User: The target is a glutaredoxin domain-containing protein from Chloroflexota: MITVFTHPECEYSKMLIDDLEESGENFQNIDLLVDPEFWNSVENVCKGNRMTPLTVYEDGSHQVGYNGVASKF

The starting binder is a nanobody, numbered sequentially along its chain: EVQLVESGGGLVQPGGSLTLSCAASGFTLTNTPLAWYRQAPGKKRELVAGILTVPFTNYADSVKGRFTISRDNAKNSVYLQMNSLRAEDTAVYYCAAIRYSKGSGDRKFYWGQGTLVTVSS

Computed backbone of the complex, before any changes:
């Protein structure tokens, strides 16, 4: 199951979620406005930056952004 | 049905170490966000540590450098290694698994019954 870290004010997070829902992919959405404690997880892989969206694949690999672009907070 | 069972709590002297364990049944923990929370008397339950997968961990500032969360997906378990324990670490420790909805980010917590850790001089 794919995990995405998102923020409701991030357009790229919205676009990623729409793509995943359209594809029928099994995923979970960690909303960083609801769970701000999980910003630490994002910061750990983004050199201390708060960037969304962040995708974590089932194999533990990750990708920052949507088509190469991300929001920074 | 989802069940989480903590073990490993007990009485320990300041500066000591303790390992908490949490075994899950009724679902597979793989890719499930897992956390340890604690609640001291008269206080709200607070996050201690969380893990999705390494390196996607988070820790409360009060435990950074002393506590380590880990998971063993083959054993369907999560662990908390607690070192350099202090009296203020005294609390009931709860294992939690968190399920998020896809689009909305709504979440459901699955709690264990808790295990008591007492750090006394």

Expert: All structures and outcomes here are computed predictions, not assay measurements.

User: Assume K102→S is introduced in the binder. Is binding predicted to drop?

Expert: No, it's predicted to rise. In CDR3, K102 rests against target F27 and makes a backbone hydrogen bond to target N29. Serine keeps only the F27 contact, and binder N58 loses touch with target F38, so the contacts don't explain the gain. This mutant becomes the template for further changes.

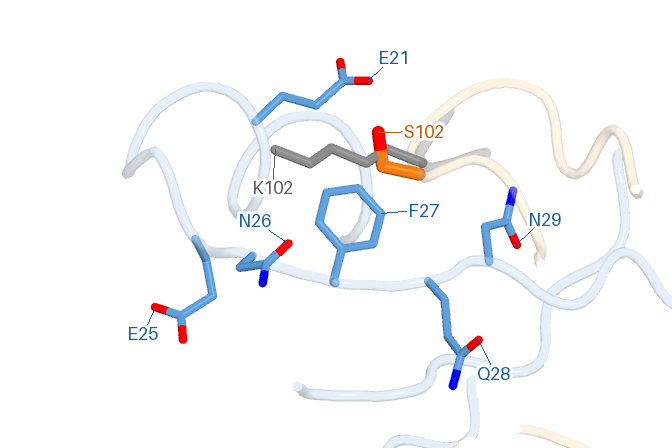
K102→S near target F27 and N29, with the old side chain gray, the new one orange and target residues blue. Only one of the repeated predictions is pictured each time, with dashes for its possible hydrogen bonds; the text counts only contacts that most of the models share.

User: Pick the word for the P55→I/G105→N mutant's binding: stronger or weaker?

Expert: Much weaker, by prediction. P55 in CDR2 touches target V45 and hydrogen-bonds through its backbone to target N44, while G105 in CDR3 only grazes target N29 and D31. The mutant has no reliable placement on the target. Losing proline's rigidity or glycine's flexibility could distort a loop, but this pair doesn't separate the two effects. The template stays.

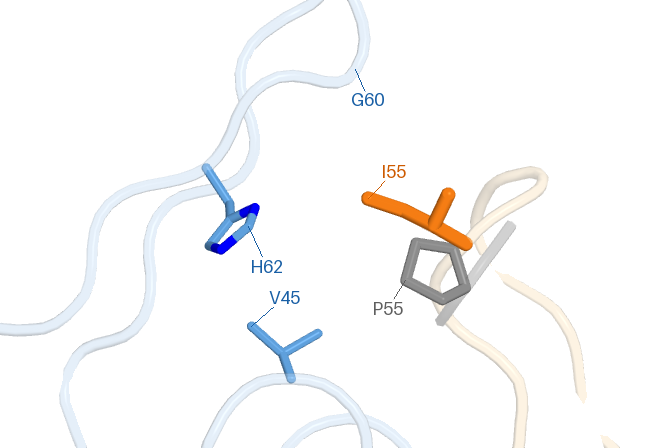
P55→I beside target V45, G60 and H62.

User: Would G105→Y/R107→S bind any differently from the template?

Expert: Yes, it's predicted to bind far more weakly. R107 in CDR3 lies against target V34 and D35, forming a salt bridge with the latter. Serine removes that charge, while tyrosine adds bulk where G105 skims the target. Either could explain why no dependable complex emerges, and neither is kept.

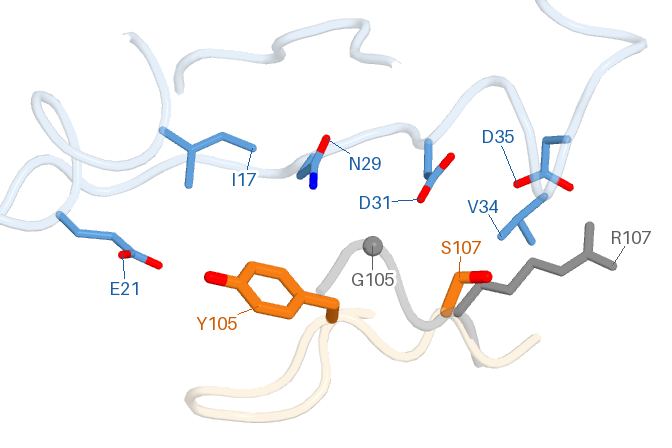
G105→Y/R107→S laid onto the template's pose, near target N29, D31, V34 and D35.

User: Suppose F56→I is made. Does predicted binding fall?

Expert: Yes, sharply. F56 in CDR2 sits in a largely hydrophobic patch formed by target S41, V45, L54, V56 and H62. With isoleucine, the binding mode becomes uncertain, perhaps because a shorter, branched side chain cannot span the patch as the ring does. F56 stays.

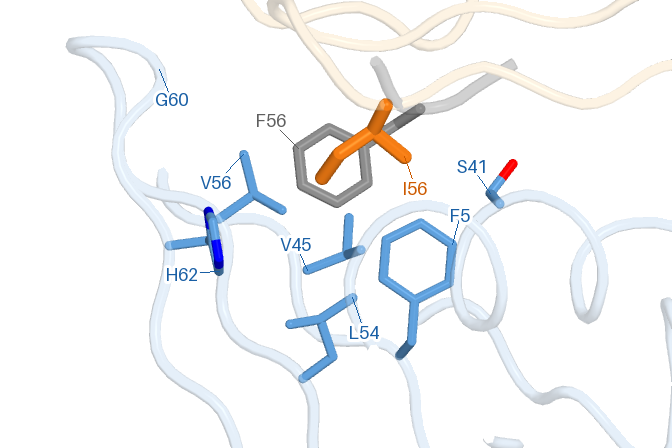
F56→I among target S41, V45, L54, V56 and H62.

User: Stronger or weaker for P55→G?

Expert: Far weaker in the prediction. The binder's proline supplies the backbone bond to target N44 and the contact with V45, whereas the glycine mutant finds no convincing fit. Proline probably holds CDR2 in shape beside F56, which would also fit the earlier result involving isoleucine. P55 is retained.

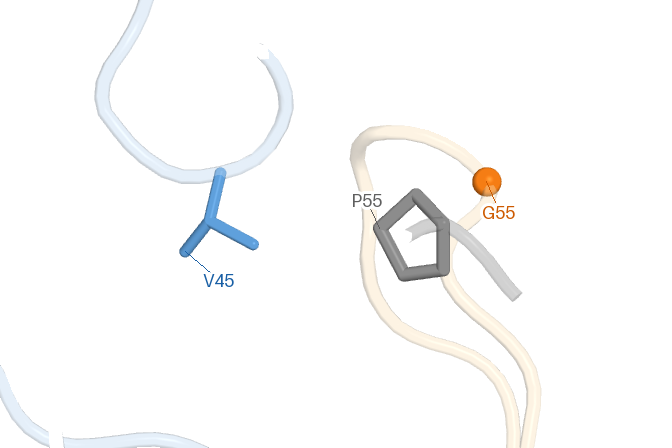
P55→G next to target V45.

User: Does R107→W make any difference to binding?

Expert: Yes, binding is expected to be much weaker. Tryptophan offers a broad surface, but it cannot replace arginine's salt bridge to target D35, and the mutant cannot be placed reliably. That suggests charge matters more than bulk here, so the template keeps R107.

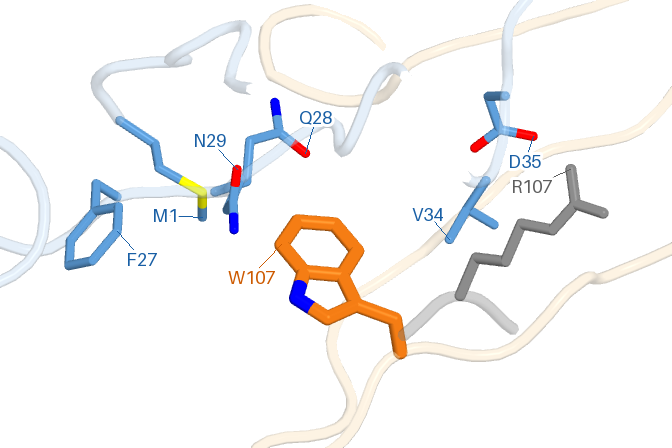
R107→W laid onto the template's pose, with target V34 and D35.

User: If N58→S is introduced, is binding predicted to drop?

Expert: No, it's predicted to improve. N58 in CDR2 leans on target E37 and N40. Serine touches target F38 and N40, and hydrogen-bonds to S41 and the backbone of E37. Its binder neighbors also gain backbone hydrogen bonds, T57 with target S41 and Y59 with target N40. The smaller side chain seems to let this stretch settle closer. S58 joins the template.

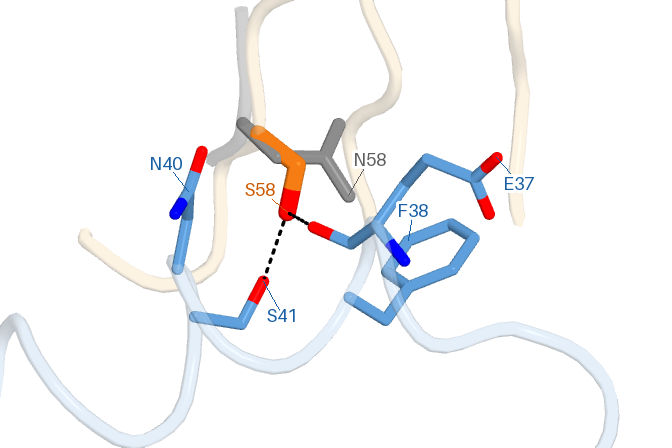
N58→S beside target E37, F38, N40 and S41.

User: Which word fits R107→K, stronger or weaker?

Expert: Weaker, as modelled. Lysine preserves the contact and salt bridge with target D35 but gives up arginine's contact with target V34. The retained charge may be why the loss is milder than with tryptophan, while arginine's broader, flatter tip apparently fits better. The template is unchanged.

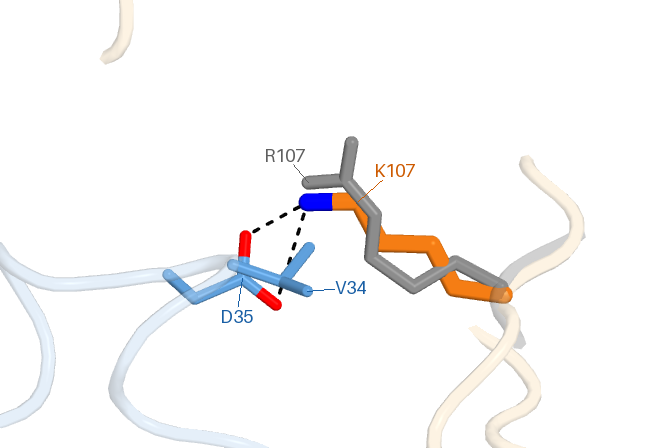
R107→K facing target V34 and D35.

User: Would L52→I leave the nanobody binding any differently?

Expert: Yes, more weakly, according to the prediction. L52 in CDR2 nestles against target T3, F5 and V56. Isoleucine keeps F5 but trades the others for target I30 and F38, and binder S58 loses its hydrogen bond to target S41. The two side chains are equal in size, so the position of the branch is the likely cause. L52 remains.

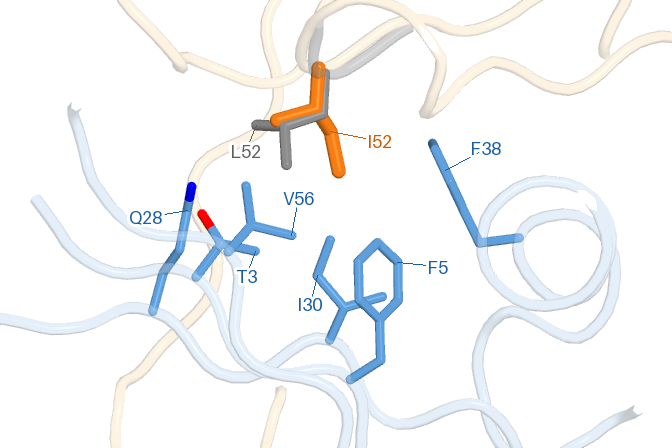
L52→I among target T3, F5, I30, F38 and V56.

User: Assume Y100→R is made. Should binding drop?

Expert: Yes, a large drop is predicted. Y100 in CDR3 lies along target N29 and I30 and hydrogen-bonds to target D35. Arginine could in principle pair with that aspartate, yet no credible complex results. The ring's packing may be what it cannot replace, and the change is set aside.

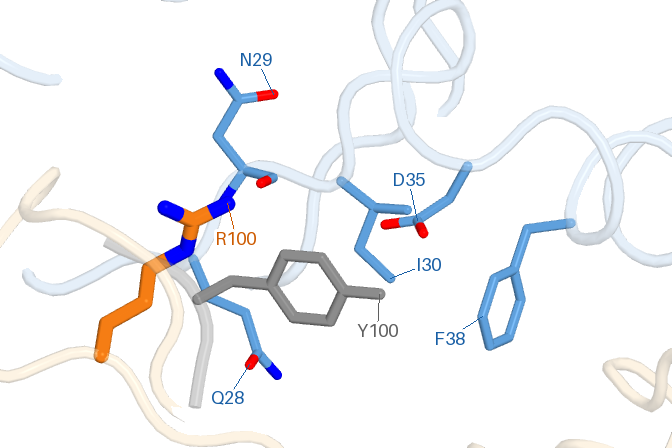
Y100→R laid onto the template's pose, near target N29, I30 and D35.

User: Is binding stronger or weaker with P33→F?

Expert: Stronger, by prediction. P33 in CDR1 touches target Q28, whereas phenylalanine reaches target I30 and F38. An aromatic ring suits those nonpolar side chains and probably buries more hydrophobic surface than proline can. F33 is carried forward.

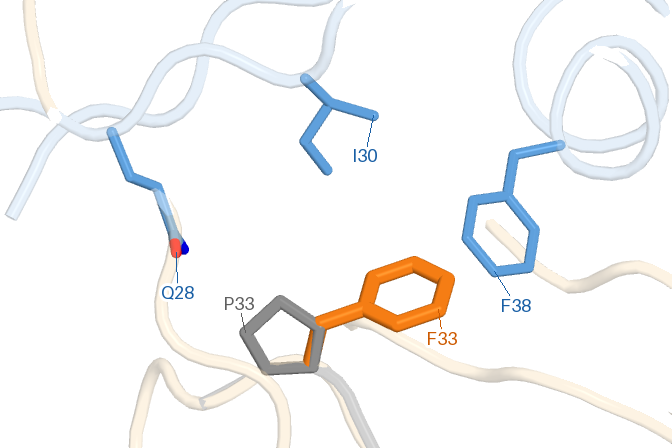
P33→F near target Q28, I30 and F38.

User: Would R107→L bind differently from this template?

Expert: Yes, computed binding is far weaker. Leucine might suit target V34, but it offers target D35 no counterpart to arginine's charge, and the binder's position becomes uncertain. As with tryptophan, the missing salt bridge is the likely reason. R107 stays.

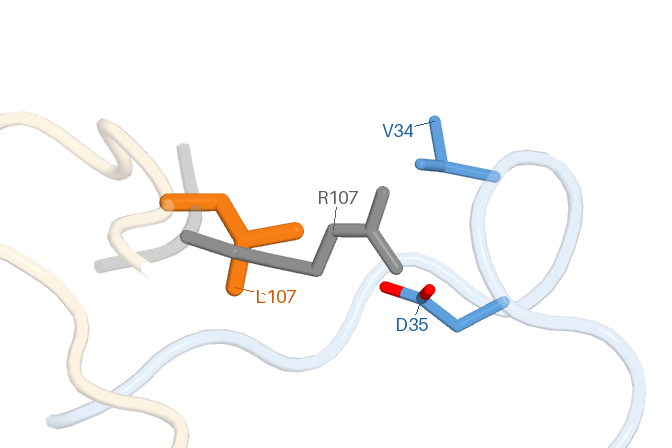
R107→L beside target V34 and D35.

User: With F56→L, is binding predicted to decline?

Expert: Yes, it's predicted to decline. Leucine still meets target S41, V45 and V56 but misses L54 and H62, which the ring reaches. Binder P55 picks up a contact with target V45, without making up the difference. Leucine appears to fill the patch only partly, so the template keeps F56.

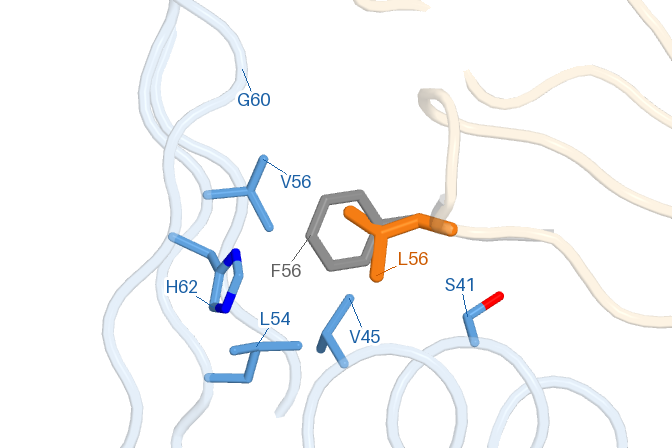
F56→L among target S41, V45, L54, V56 and H62.

User: And F56→N: stronger or weaker?

Expert: Much weaker, as predicted for this mutant. The ring's contacts around target V45, L54 and V56 give way to no well-defined arrangement. A small polar amide is presumably a poor match for that nonpolar surface, and the change is dropped.

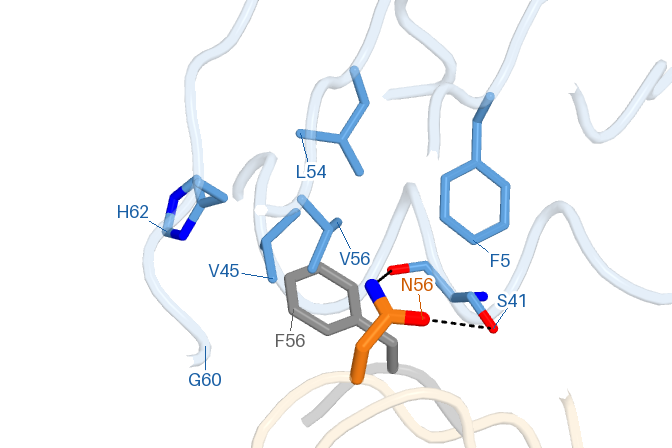
F56→N facing target V45, L54, V56 and H62.

User: Does Y100→T alter binding?

Expert: Yes, it's expected to weaken greatly. In this template, Y100 stretches across target Q28, N29 and I30 and hydrogen-bonds to D35. The threonine mutant has no trustworthy placement. It keeps a hydroxyl but lacks the ring and its reach, which, together with the arginine result, suggests that tyrosine's shape matters. Y100 is kept.

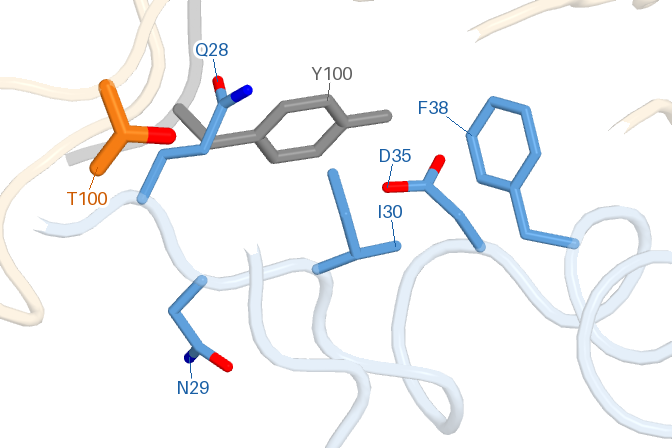
Y100→T near target Q28, N29, I30 and D35.

User: Suppose S104→H is introduced. Is a drop predicted?

Expert: No, predicted binding rises. S104 in CDR3 only brushes target N29. Histidine reaches target P8, I17 and D31 and hydrogen-bonds to D31. Binder G105 adds a backbone bond to that same aspartate, and binder I98 meets target F38. These gains seem to outweigh two losses: binder G103's backbone bond to target N29 and binder R107's contact with target V34. H104 enters the template.

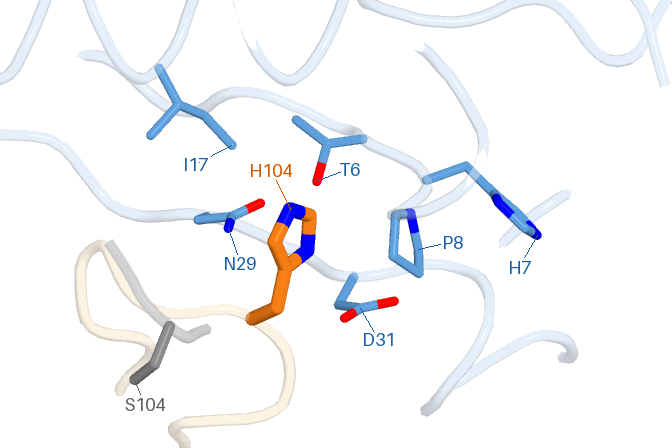
S104→H among target P8, I17, N29 and D31.

User: Pick the word for T53→R/G103→Y: stronger or weaker?

Expert: Stronger, in the prediction. T53 in CDR2 has no consistent target contact, while arginine hydrogen-bonds to the backbone of target E58 and rests on G60. In CDR3, G103 grazes target N29, and tyrosine merely skims N29 and E21. Binder F33 gains target F5, and binder R107 stops packing against target D35 but keeps the salt bridge. Arginine makes the clearer new contacts, though neither change is tested alone. Both are kept.

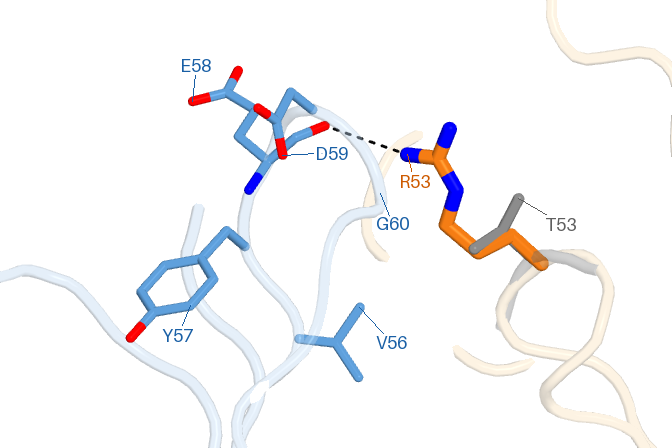
T53→R beside target E58, D59 and G60.

User: Which design is best overall?

Expert: The one carrying P33→F/T53→R/N58→S/K102→S/G103→Y/S104→H, which is predicted to bind far better than the start, with a confidently modelled interface. Its sequence is: EVQLVESGGGLVQPGGSLTLSCAASGFTLTNTFLAWYRQAPGKKRELVAGILRVPFTSYADSVKGRFTISRDNAKNSVYLQMNSLRAEDTAVYYCAAIRYSSYHGDRKFYWGQGTLVTVSS

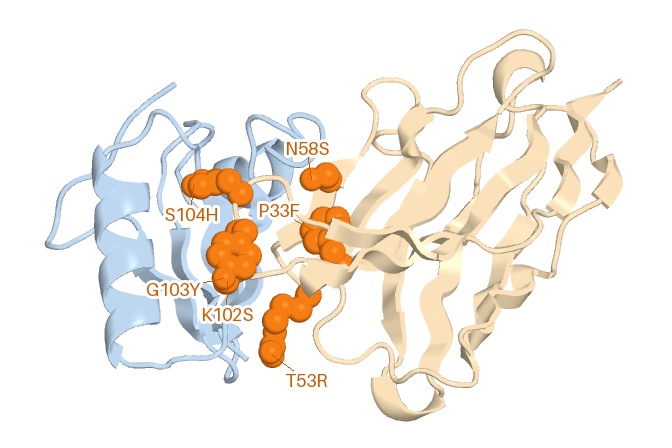
The whole final complex, with the target pale blue, the binder pale orange and side chains that differ from the start as orange spheres.

User: What does this target want from a binder?

Expert: The predictions favor well-fitted hydrophobic side chains in CDR1 and CDR2: an aromatic ring at 33 for target F5, I30 and F38, leucine at 52 for target T3, F5 and V56, and phenylalanine at 56 for the patch around target V45 and L54. Nearby, they favor proline at 55 and a small hydrogen-bonding serine at 58, with the CDR2 backbone bonding to target N40, S41 and N44.

In CDR3, they favor tyrosine at 100 and arginine at 107, both engaging target D35, serine over lysine at 102, and histidine at 104 for target D31. Binder R53 and Y103 are supported only as a pair.

The predictions argue against removing the ring at 56 or 100, putting glycine at 55 or losing the positive charge at 107. Even conservative swaps, such as isoleucine at 52 or lysine at 107, lower predicted binding, so shape appears to matter alongside chemical class.